The binder covered a largely hydrophobic surface at the C-terminal end of a bacterial sortilin N-terminal domain-containing protein, where an exposed β-strand lay beside neighbouring strands and loops. It was a 73-residue minibinder. All structures and binding effects described here were computed, and none was measured.

Target sequence: MQNHGGWAEWDGPGGPRPGIGVLRSDDHGKSWRSIAKGLPSDFGFPIVVHPHDPDTVYVLPLEPTTRTCPGSSPAVWRSENGGDSWRRLARGLPKKESFFTVQRDAMDIDELKSPALYFGTTTGQLWMGRDGGEEWTCLFDSLPPIHCVKVAVV

Starting binder sequence: MDDDDDDEDDEEEDERNKKGYIEDFDLMLYNKDNGERVIVVIEIEFNGGELPAKDLEKIREKMEEASEKHEIS

Modelled complex:
């Protein structure tokens, strides 16, 4: 049975702890391993699992200090093998000078047979990634920060 | 929509420190080839209090425009 990774941060007593990257458990949360090898950062907020393939996982890595996209070039990263390898999905996204954050609840995937992904940004854009994230379109911009995105088939 | 019970004594500083109002906005998208349909709900946070009704209406108009311009396929 495949599990997807999780994000966790801890700021308990005794000083700072490193941020936790993309983590996966294969024993119902008893132990966790990083699946961040191959990602441009081991930090980020959103993680989404494909509704029809539990081995397909999407993350949106961020720089831990600025919480913006690595290289000012946003991308969603997809694994089709539970995090063992990652492919960068950025066609249609800005290629440079993009300084947004995507919050934990601001990325989602629809449950259609061929799903699209959606994420909202702290700079007020909503992006749609058709064909499982292969091509991105900005649906609108110039909004206040988007806090949460949820998608449902109706 | 308003914070109501506990604002009386320190409204200016509390408003700066409060979580903002959260408003939901809906976007309907279609696949014209097969009739598939999704609703995308976004939550937007407004710091400093409620957004005036005219500005909320402008945001809803942007959502309707996007629904008309874009498809899921």
């Amino acid at each position: 049975m495949q599990n997807h990774g999780g994000w966790a941060e801890w700021d308990g007593p005794g000083g700072p702890r490193p941020g936790i990257g993309v983590l996966r458990s294969d024993d119902h949360g008893k132990s966790w391993r990083s699946i961040a090898k191959g990602l441009p950062s081991d930090f980020g907020f959103p993680i989404v699992v494909h509704p029809h393939d539990p081995d397909t996982v999407y993350v949106l890595p961020l720089e831990p200090t600025t919480r913006t996209c690595p290289g000012s070039s946003p991308a969603v990263w997809r694994s089709e093998n539970g995090g063992d390898s990652w492919r960068r999905l950025a066609r249609g996204l800005p290629k440079k000078e993009s300084f947004f954050t995507v919050q934990r609840d601001a990325m989602d995937i629809d449950e259609l047979k061929s799903p699209a992904l959606y994420f909202g940004t702290t700079t007020g854009q909503l992006w749609m990634g058709r064909d499982g994230g292969e091509e991105w379109t900005c649906l609108f911009d110039s909004l206040p920060p988007i806090h949460c995105v949820k998608v449902a088939v109706v | 929509m308003d914070d109501d019970d506990d604002d009386e004594d320190d409204e200016e500083e509390d408003e700066r420190n409060k979580k903002g109002y959260i408003e939901d906005f809906d976007l309907m998208l279609y696949n014209k080839d097969n009739g598939e349909r999704v609703i995308v709900v976004i939550e937007i946070e407004f710091n400093g209090g409620e957004l005036p009704a005219k500005d909320l209406e402008k945001i809803r108009e942007k959502m309707e425009e996007a629904s008309e311009k874009h498809e899921i396929s």

The binder's second strand paired, backbone to backbone, with the target strand running from His147 to the terminal Val154. Along it, binder Val38, Val40, Ile42 and Ile44 rested against mostly nonpolar target side chains. Further along the binder, Met63 met target Phe140, and the backbone of Glu71 hydrogen-bonded to target Arg130. Each variant was compared with the parent sequence, meaning the best design up to that point.

For the variant changing glutamate 71 to phenylalanine and isoleucine 72 to methionine, the interface was predicted to bind worse. Met72 settled against target Leu112, which the isoleucine had only grazed, but position 71 lost its hydrogen bond to Arg130. Because that bond came from the backbone, the new side chains may have repositioned the binder's tail. Neither change was kept.

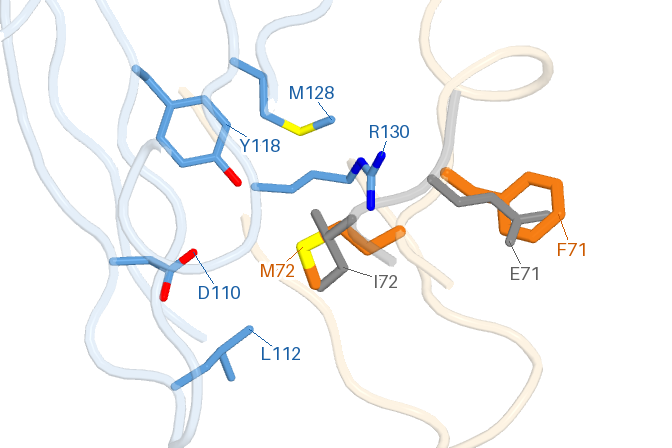
Glutamate 71 to phenylalanine and isoleucine 72 to methionine, with old side chains in gray, new ones in orange, and target residues including Leu112 and Arg130 in blue. In every panel, a dashed line is a polar contact in that particular model; a bond that most other predictions lack is treated as absent in the text.

In the variant changing valine 41 to alanine and glutamate 71 to glutamine, the modelled interaction was essentially preserved. Ala41 kept the backbone pairing with target Lys150, and Gln71 the bond to Arg130, although binder Leu27 and Ile39 each gave up some packing. Neither valine's branches nor glutamate's charge seemed essential. The parent sequence stayed.

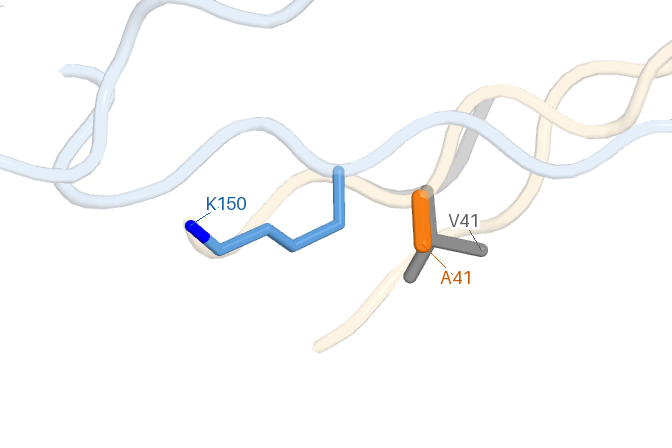
Valine 41 to alanine, beside target Lys150.

With leucine 29 changed to threonine and isoleucine 44 to tyrosine, the predicted affinity declined. The shorter, more polar Thr29, in the binder's first strand, hardly reached target Tyr118, against which the leucine had rested. Tyr44 kept target Pro144 but lost Leu143. Binder Leu27 and Val38 gained contact with Tyr118, while packing against the target's terminal strand thinned. Either change could have been responsible, and both were dropped.

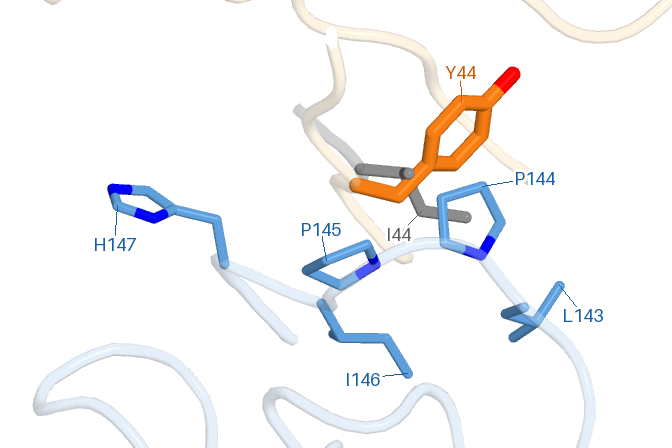
Isoleucine 44 to tyrosine, near target Leu143, Pro144 and Ile146.

Changing glutamate 36 to methionine and isoleucine 42 to tyrosine greatly decreased the computed affinity, and no reliable binding arrangement emerged. Glu36 had lain against target Leu112, while Ile42 had filled a hydrophobic patch formed by target Leu126, Phe140 and Ile146. A large ring bearing a hydroxyl plausibly fitted that patch poorly, although its effect could not be separated from that of Met36. The variant was discarded.

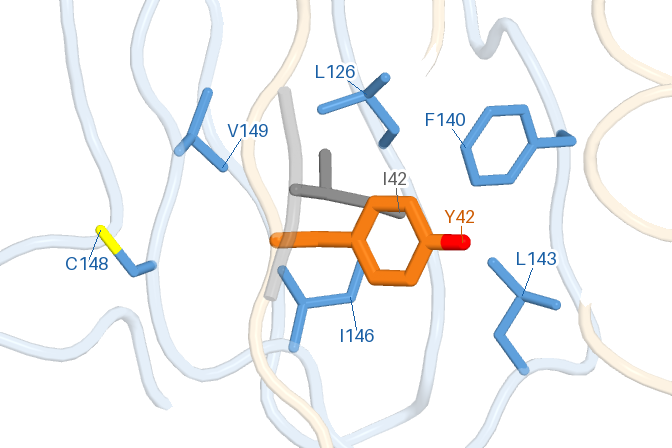
Isoleucine 42 to tyrosine, overlaid on the parent's pose, among target Leu126, Phe140 and Ile146.

Replacing valine 40 with glutamine and glutamate 43 with valine was expected to weaken the complex severely. Gln40 still touched target Tyr118 and Val151 and added a hydrogen bond to Asp110, but the strand slipped by two residues. Position 43 now paired with target Lys150 instead of His147 and Cys148, and binder Met28, Leu29 and Glu36 lost their contacts. A polar amide at a hydrophobic position may have encouraged the slip. Neither change was retained.

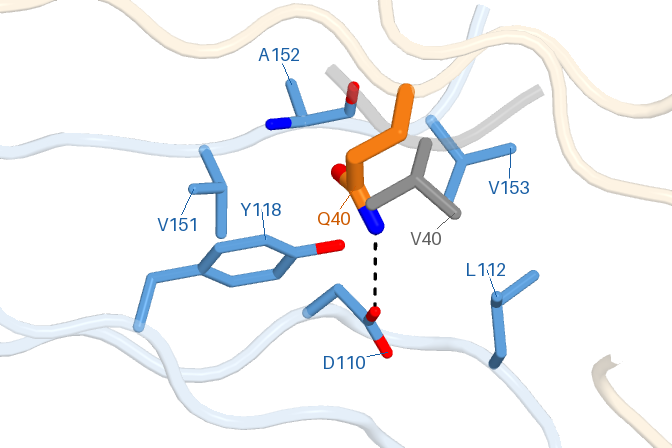
Valine 40 to glutamine, with the parent overlaid on the new pose, near target Asp110, Tyr118 and Val151.

Changing isoleucine 39 to leucine and isoleucine 42 to valine left the binder roughly on par with the parent sequence in predicted binding. Leu39 kept its backbone bond to target Ala152 and its contact with Val154, though it no longer packed against Ala152. Val42, one carbon smaller, held Leu126 and Ile146 but fell short of Phe140. New contacts, from binder Ile44 to target Pro145 and from Ile72 to Leu112, may have compensated. The parent sequence was unchanged.

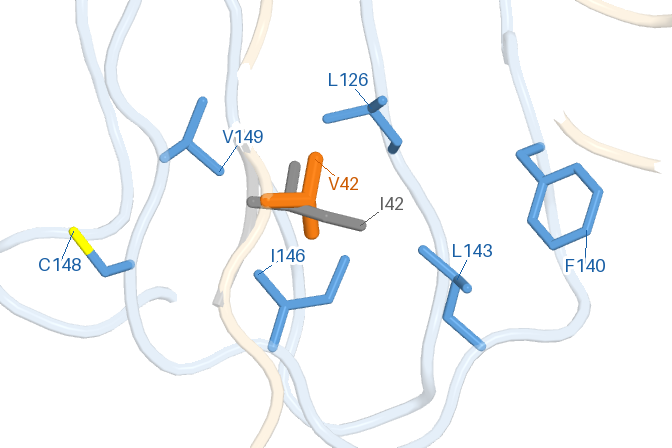
Isoleucine 42 to valine, among target Leu126, Phe140 and Ile146.

For the variant changing arginine 37 to tryptophan and glutamate 45 to arginine, the modelled interface bound less well. The strand again slid by two residues. Trp37 lost the backbone pairing with target Val154, and Arg45, at a position previously on the fringe, took over the pairing with His147 and Cys148. Binder Met28, Leu29 and Glu36 again lost their partners, suggesting that backbone bonds in another register did not replace the original fit. Both changes were set aside.

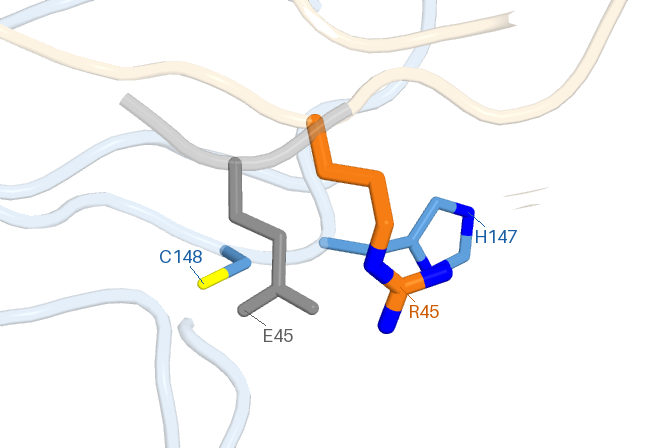
Glutamate 45 to arginine, with the parent overlaid on the new pose, beside target His147 and Cys148.

In the variant changing arginine 37 to serine and phenylalanine 46 to methionine, the predicted interaction was strengthened. Ser37 preserved the pairing with target Val154 and added a side-chain hydrogen bond to that residue's backbone, which a short hydroxyl group seemed well placed to reach. Met46 lay against target Pro144 as the phenylalanine had. Binder Glu45 gained contact with His147, while Leu27 left Leu139. The serine offered the clearest explanation, but was not tested alone. This variant became the parent sequence.

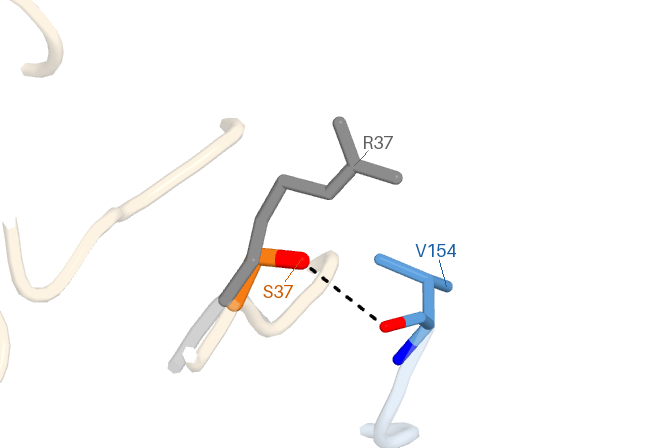
Arginine 37 to serine, beside target Val154.

With glutamate 36 changed to aspartate and valine 40 to isoleucine, the computed affinity improved. Asp36 still touched target Leu112, and Ile40 still lay against Tyr118 and Val151, while binder Leu29 drew away from Tyr118. Isoleucine's extra carbon may have filled the space more snugly while retaining the β-branching that suits a strand, but the contacts alone did not explain the gain. Both changes were carried forward into the new parent sequence.

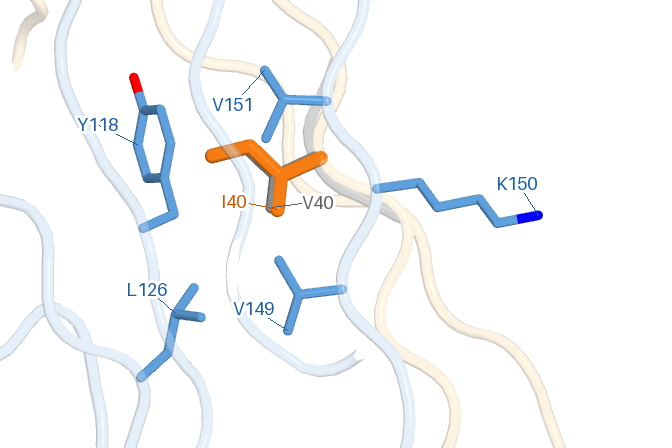
Valine 40 to isoleucine, near target Tyr118 and Val151.

Changing isoleucine 42 to methionine and methionine 63 to glutamine sharply decreased the predicted affinity and left no dependable pose. Both original residues had touched target Phe140, one from the binder's second strand and one from its second helix. Exchanging a branched side chain for a flexible one, and a nonpolar one for an amide, probably disrupted this shared hydrophobic cluster. Neither change was kept.

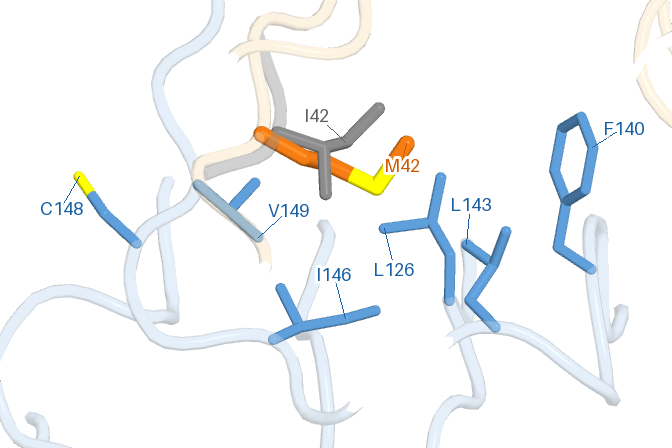
Isoleucine 42 to methionine, among target Leu126, Phe140 and Ile146.

Replacing aspartate 2 with asparagine and isoleucine 44 with phenylalanine was expected to weaken the complex. Position 2 made no lasting contact in either form. Ile44 in this parent touched only target Pro144, whereas Phe44 also reached Phe140, Leu143 and Ile146. These wider contacts did not account for the outcome, although the earlier tyrosine variant also hinted that a ring suited this position poorly. The parent sequence stayed.

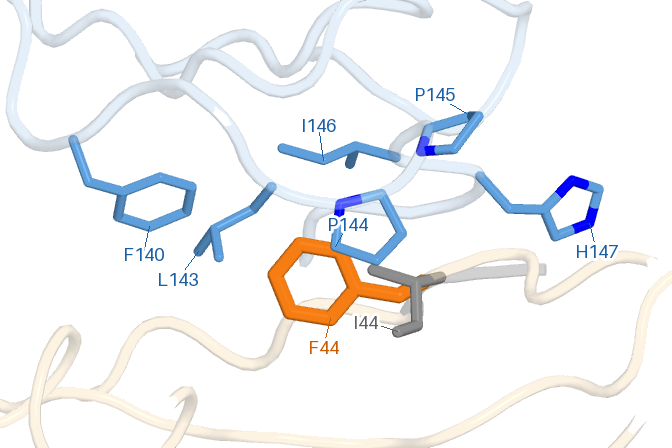
Isoleucine 44 to phenylalanine, near target Phe140, Leu143, Pro144 and Ile146.

Changing alanine 66 to valine and glutamate 71 to leucine made the binder far inferior to the parent sequence in modelled binding. Val66, in the second helix, pressed against target Leu139 and Phe140, which alanine had only brushed. Binder Lys62 also met Phe140 but lost a hydrogen bond to the backbone of target Asp141, and Ile42 lost Phe140, as though the added bulk had displaced the helix. Leu71, like Phe71 before it, lacked the bond to Arg130. The variant was discarded.

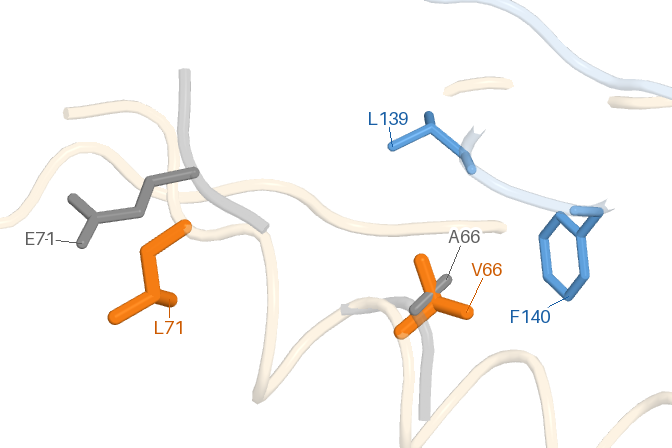
Alanine 66 to valine and glutamate 71 to leucine, with target Leu139 and Phe140.

For the variant changing serine 37 to aspartate and isoleucine 42 to valine, the interface was computed to bind worse. Asp37 kept the backbone pairing with target Val154 but lacked serine's side-chain bond. Val42 again missed Phe140, and binder Val38 lost Val151 and Val153, despite some new packing elsewhere. Since Val42 had been tolerated in an earlier background, suspicion fell on the aspartate, whose carboxylate could not donate a hydrogen bond. Both changes were dropped.

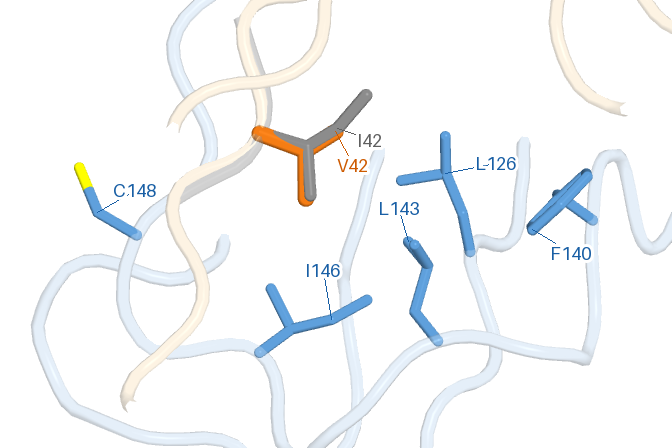
Isoleucine 42 to valine, near target Leu126, Phe140 and Ile146.

In the variant changing serine 37 to threonine and isoleucine 72 to tyrosine, the predicted interaction was greatly weakened. Thr37 stayed paired with target Val154 and leaned against it, but did not reproduce serine's hydroxyl bond, perhaps because its methyl group restricted rotation. Tyr72 found no stable partner where isoleucine had skimmed the target. Binder Glu71 also lost Arg130, Ile42 lost Phe140 and Ile59 lost Leu143. Neither change was retained.

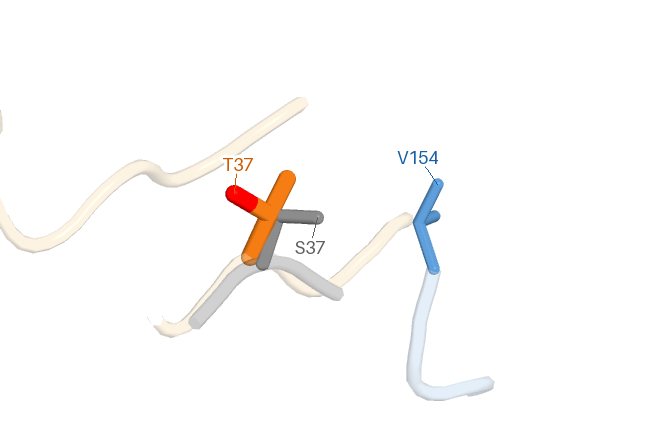
Serine 37 to threonine, beside target Val154.

With leucine 29 changed to glutamate and serine 37 to valine, the computed affinity fell steeply, and no credible pose was found. Leu29 had sat at the edge of target Tyr118, Met128 and Leu139, nonpolar surroundings likely to disfavor a charge. Valine had no hydroxyl to offer the backbone of Val154. Either change might have contributed, and the parent sequence stayed.

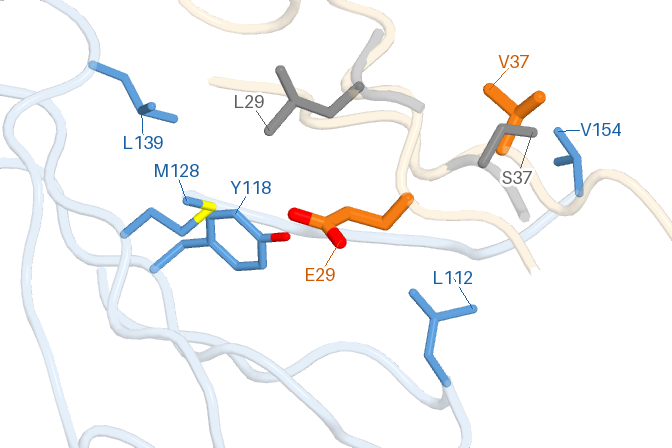
Leucine 29 to glutamate and serine 37 to valine, with target Tyr118, Met128, Leu139 and Val154.

Changing aspartate 3 to tyrosine and leucine 29 to phenylalanine markedly decreased the predicted affinity. Neither new ring made lasting contact with the target. Binder Ala66 moved against target Phe140, while Ile42 lost that residue, Ile39 lost its packing against Ala152, and Lys62 lost its bond to Asp141. The effect appeared indirect, possibly arising from altered packing within the binder. Both changes were set aside.

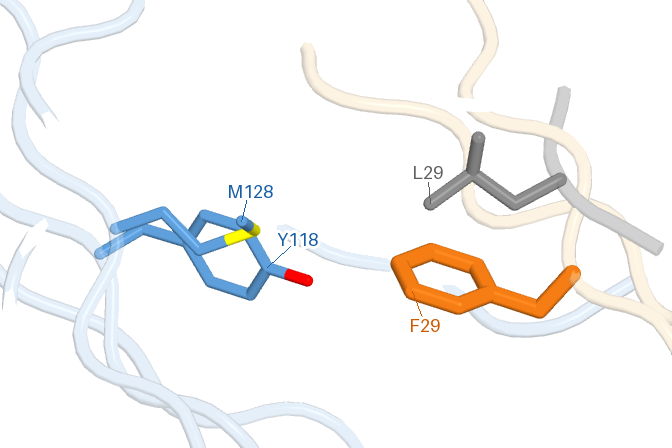
Leucine 29 to phenylalanine, with the parent overlaid on the new pose, near target Tyr118 and Met128.

Replacing isoleucine 39 with valine and serine 73 with glutamate was expected to leave the complex about as stable as before. Val39 reproduced isoleucine's contacts with target Ala152 and Val154. Glu73, at the binder's C-terminus, formed a salt bridge with target Arg130, but an exposed ion pair on a mobile tail may have been worth little. Neither change was adopted.

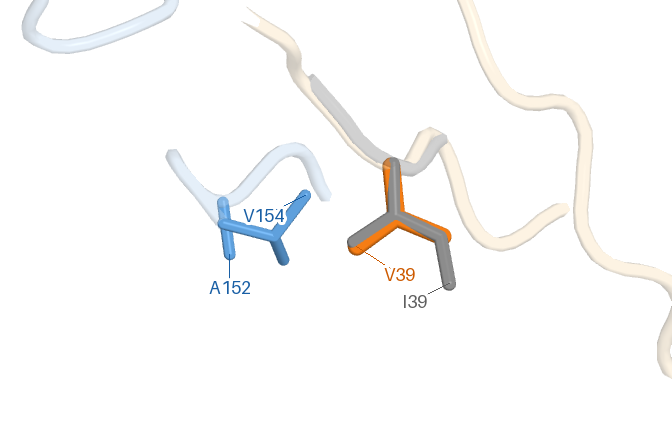
Isoleucine 39 to valine, beside target Ala152 and Val154.

The best design overall therefore carried four changes: glutamate 36 to aspartate, arginine 37 to serine, valine 40 to isoleucine and phenylalanine 46 to methionine. It was predicted to bind far better than the starting binder, with a confidently modelled interface.

Final binder sequence: MDDDDDDEDDEEEDERNKKGYIEDFDLMLYNKDNGDSVIIVIEIEMNGGELPAKDLEKIREKMEEASEKHEIS

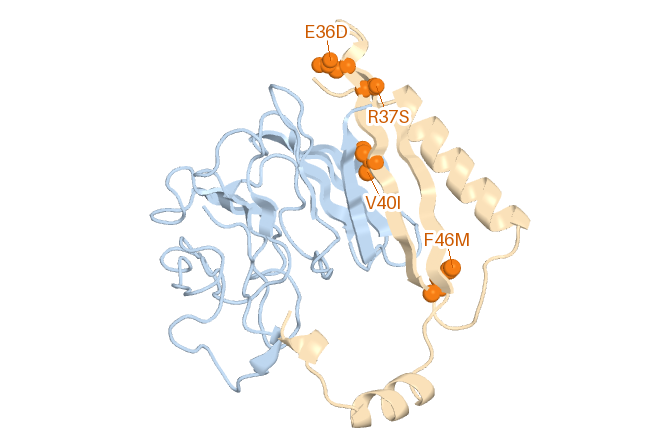
The final complex, with the target in pale blue, the binder in pale orange, and side chains differing from the start as orange spheres.

The predictions favored a binder strand paired in its original register along target Pro145 to Val154. Serine was favored at binder position 37, where its hydroxyl reached the backbone of Val154. Branched aliphatic side chains carried the hydrophobic face: Val38 against target Leu112, Val151 and Val153, Ile40 against Tyr118 and Val151, Ile42 against Leu126, Phe140 and Ile146, and Ile44 against Pro144. Asp36 and Met46 flanked this run, while position 39 tolerated leucine or valine and position 41 tolerated alanine. Beyond the strand, the predictions favored keeping binder Ile59 and Met63 against target Leu143 and Phe140, leucine at 29, and glutamate or glutamine at 71, where the backbone met Arg130.

Since the changes came in pairs, the warnings were inferences. The predictions disfavored variants with aromatic rings at binder positions 29, 42 or 44, methionine at 42, polar side chains at 29, 40 or 63, hydrophobic ones at 71, or added bulk at 66 and 72. The same held for every replacement of Ser37 that was tried. New contacts were of little predicted benefit when they came with a shifted strand or disturbed packing around target Phe140.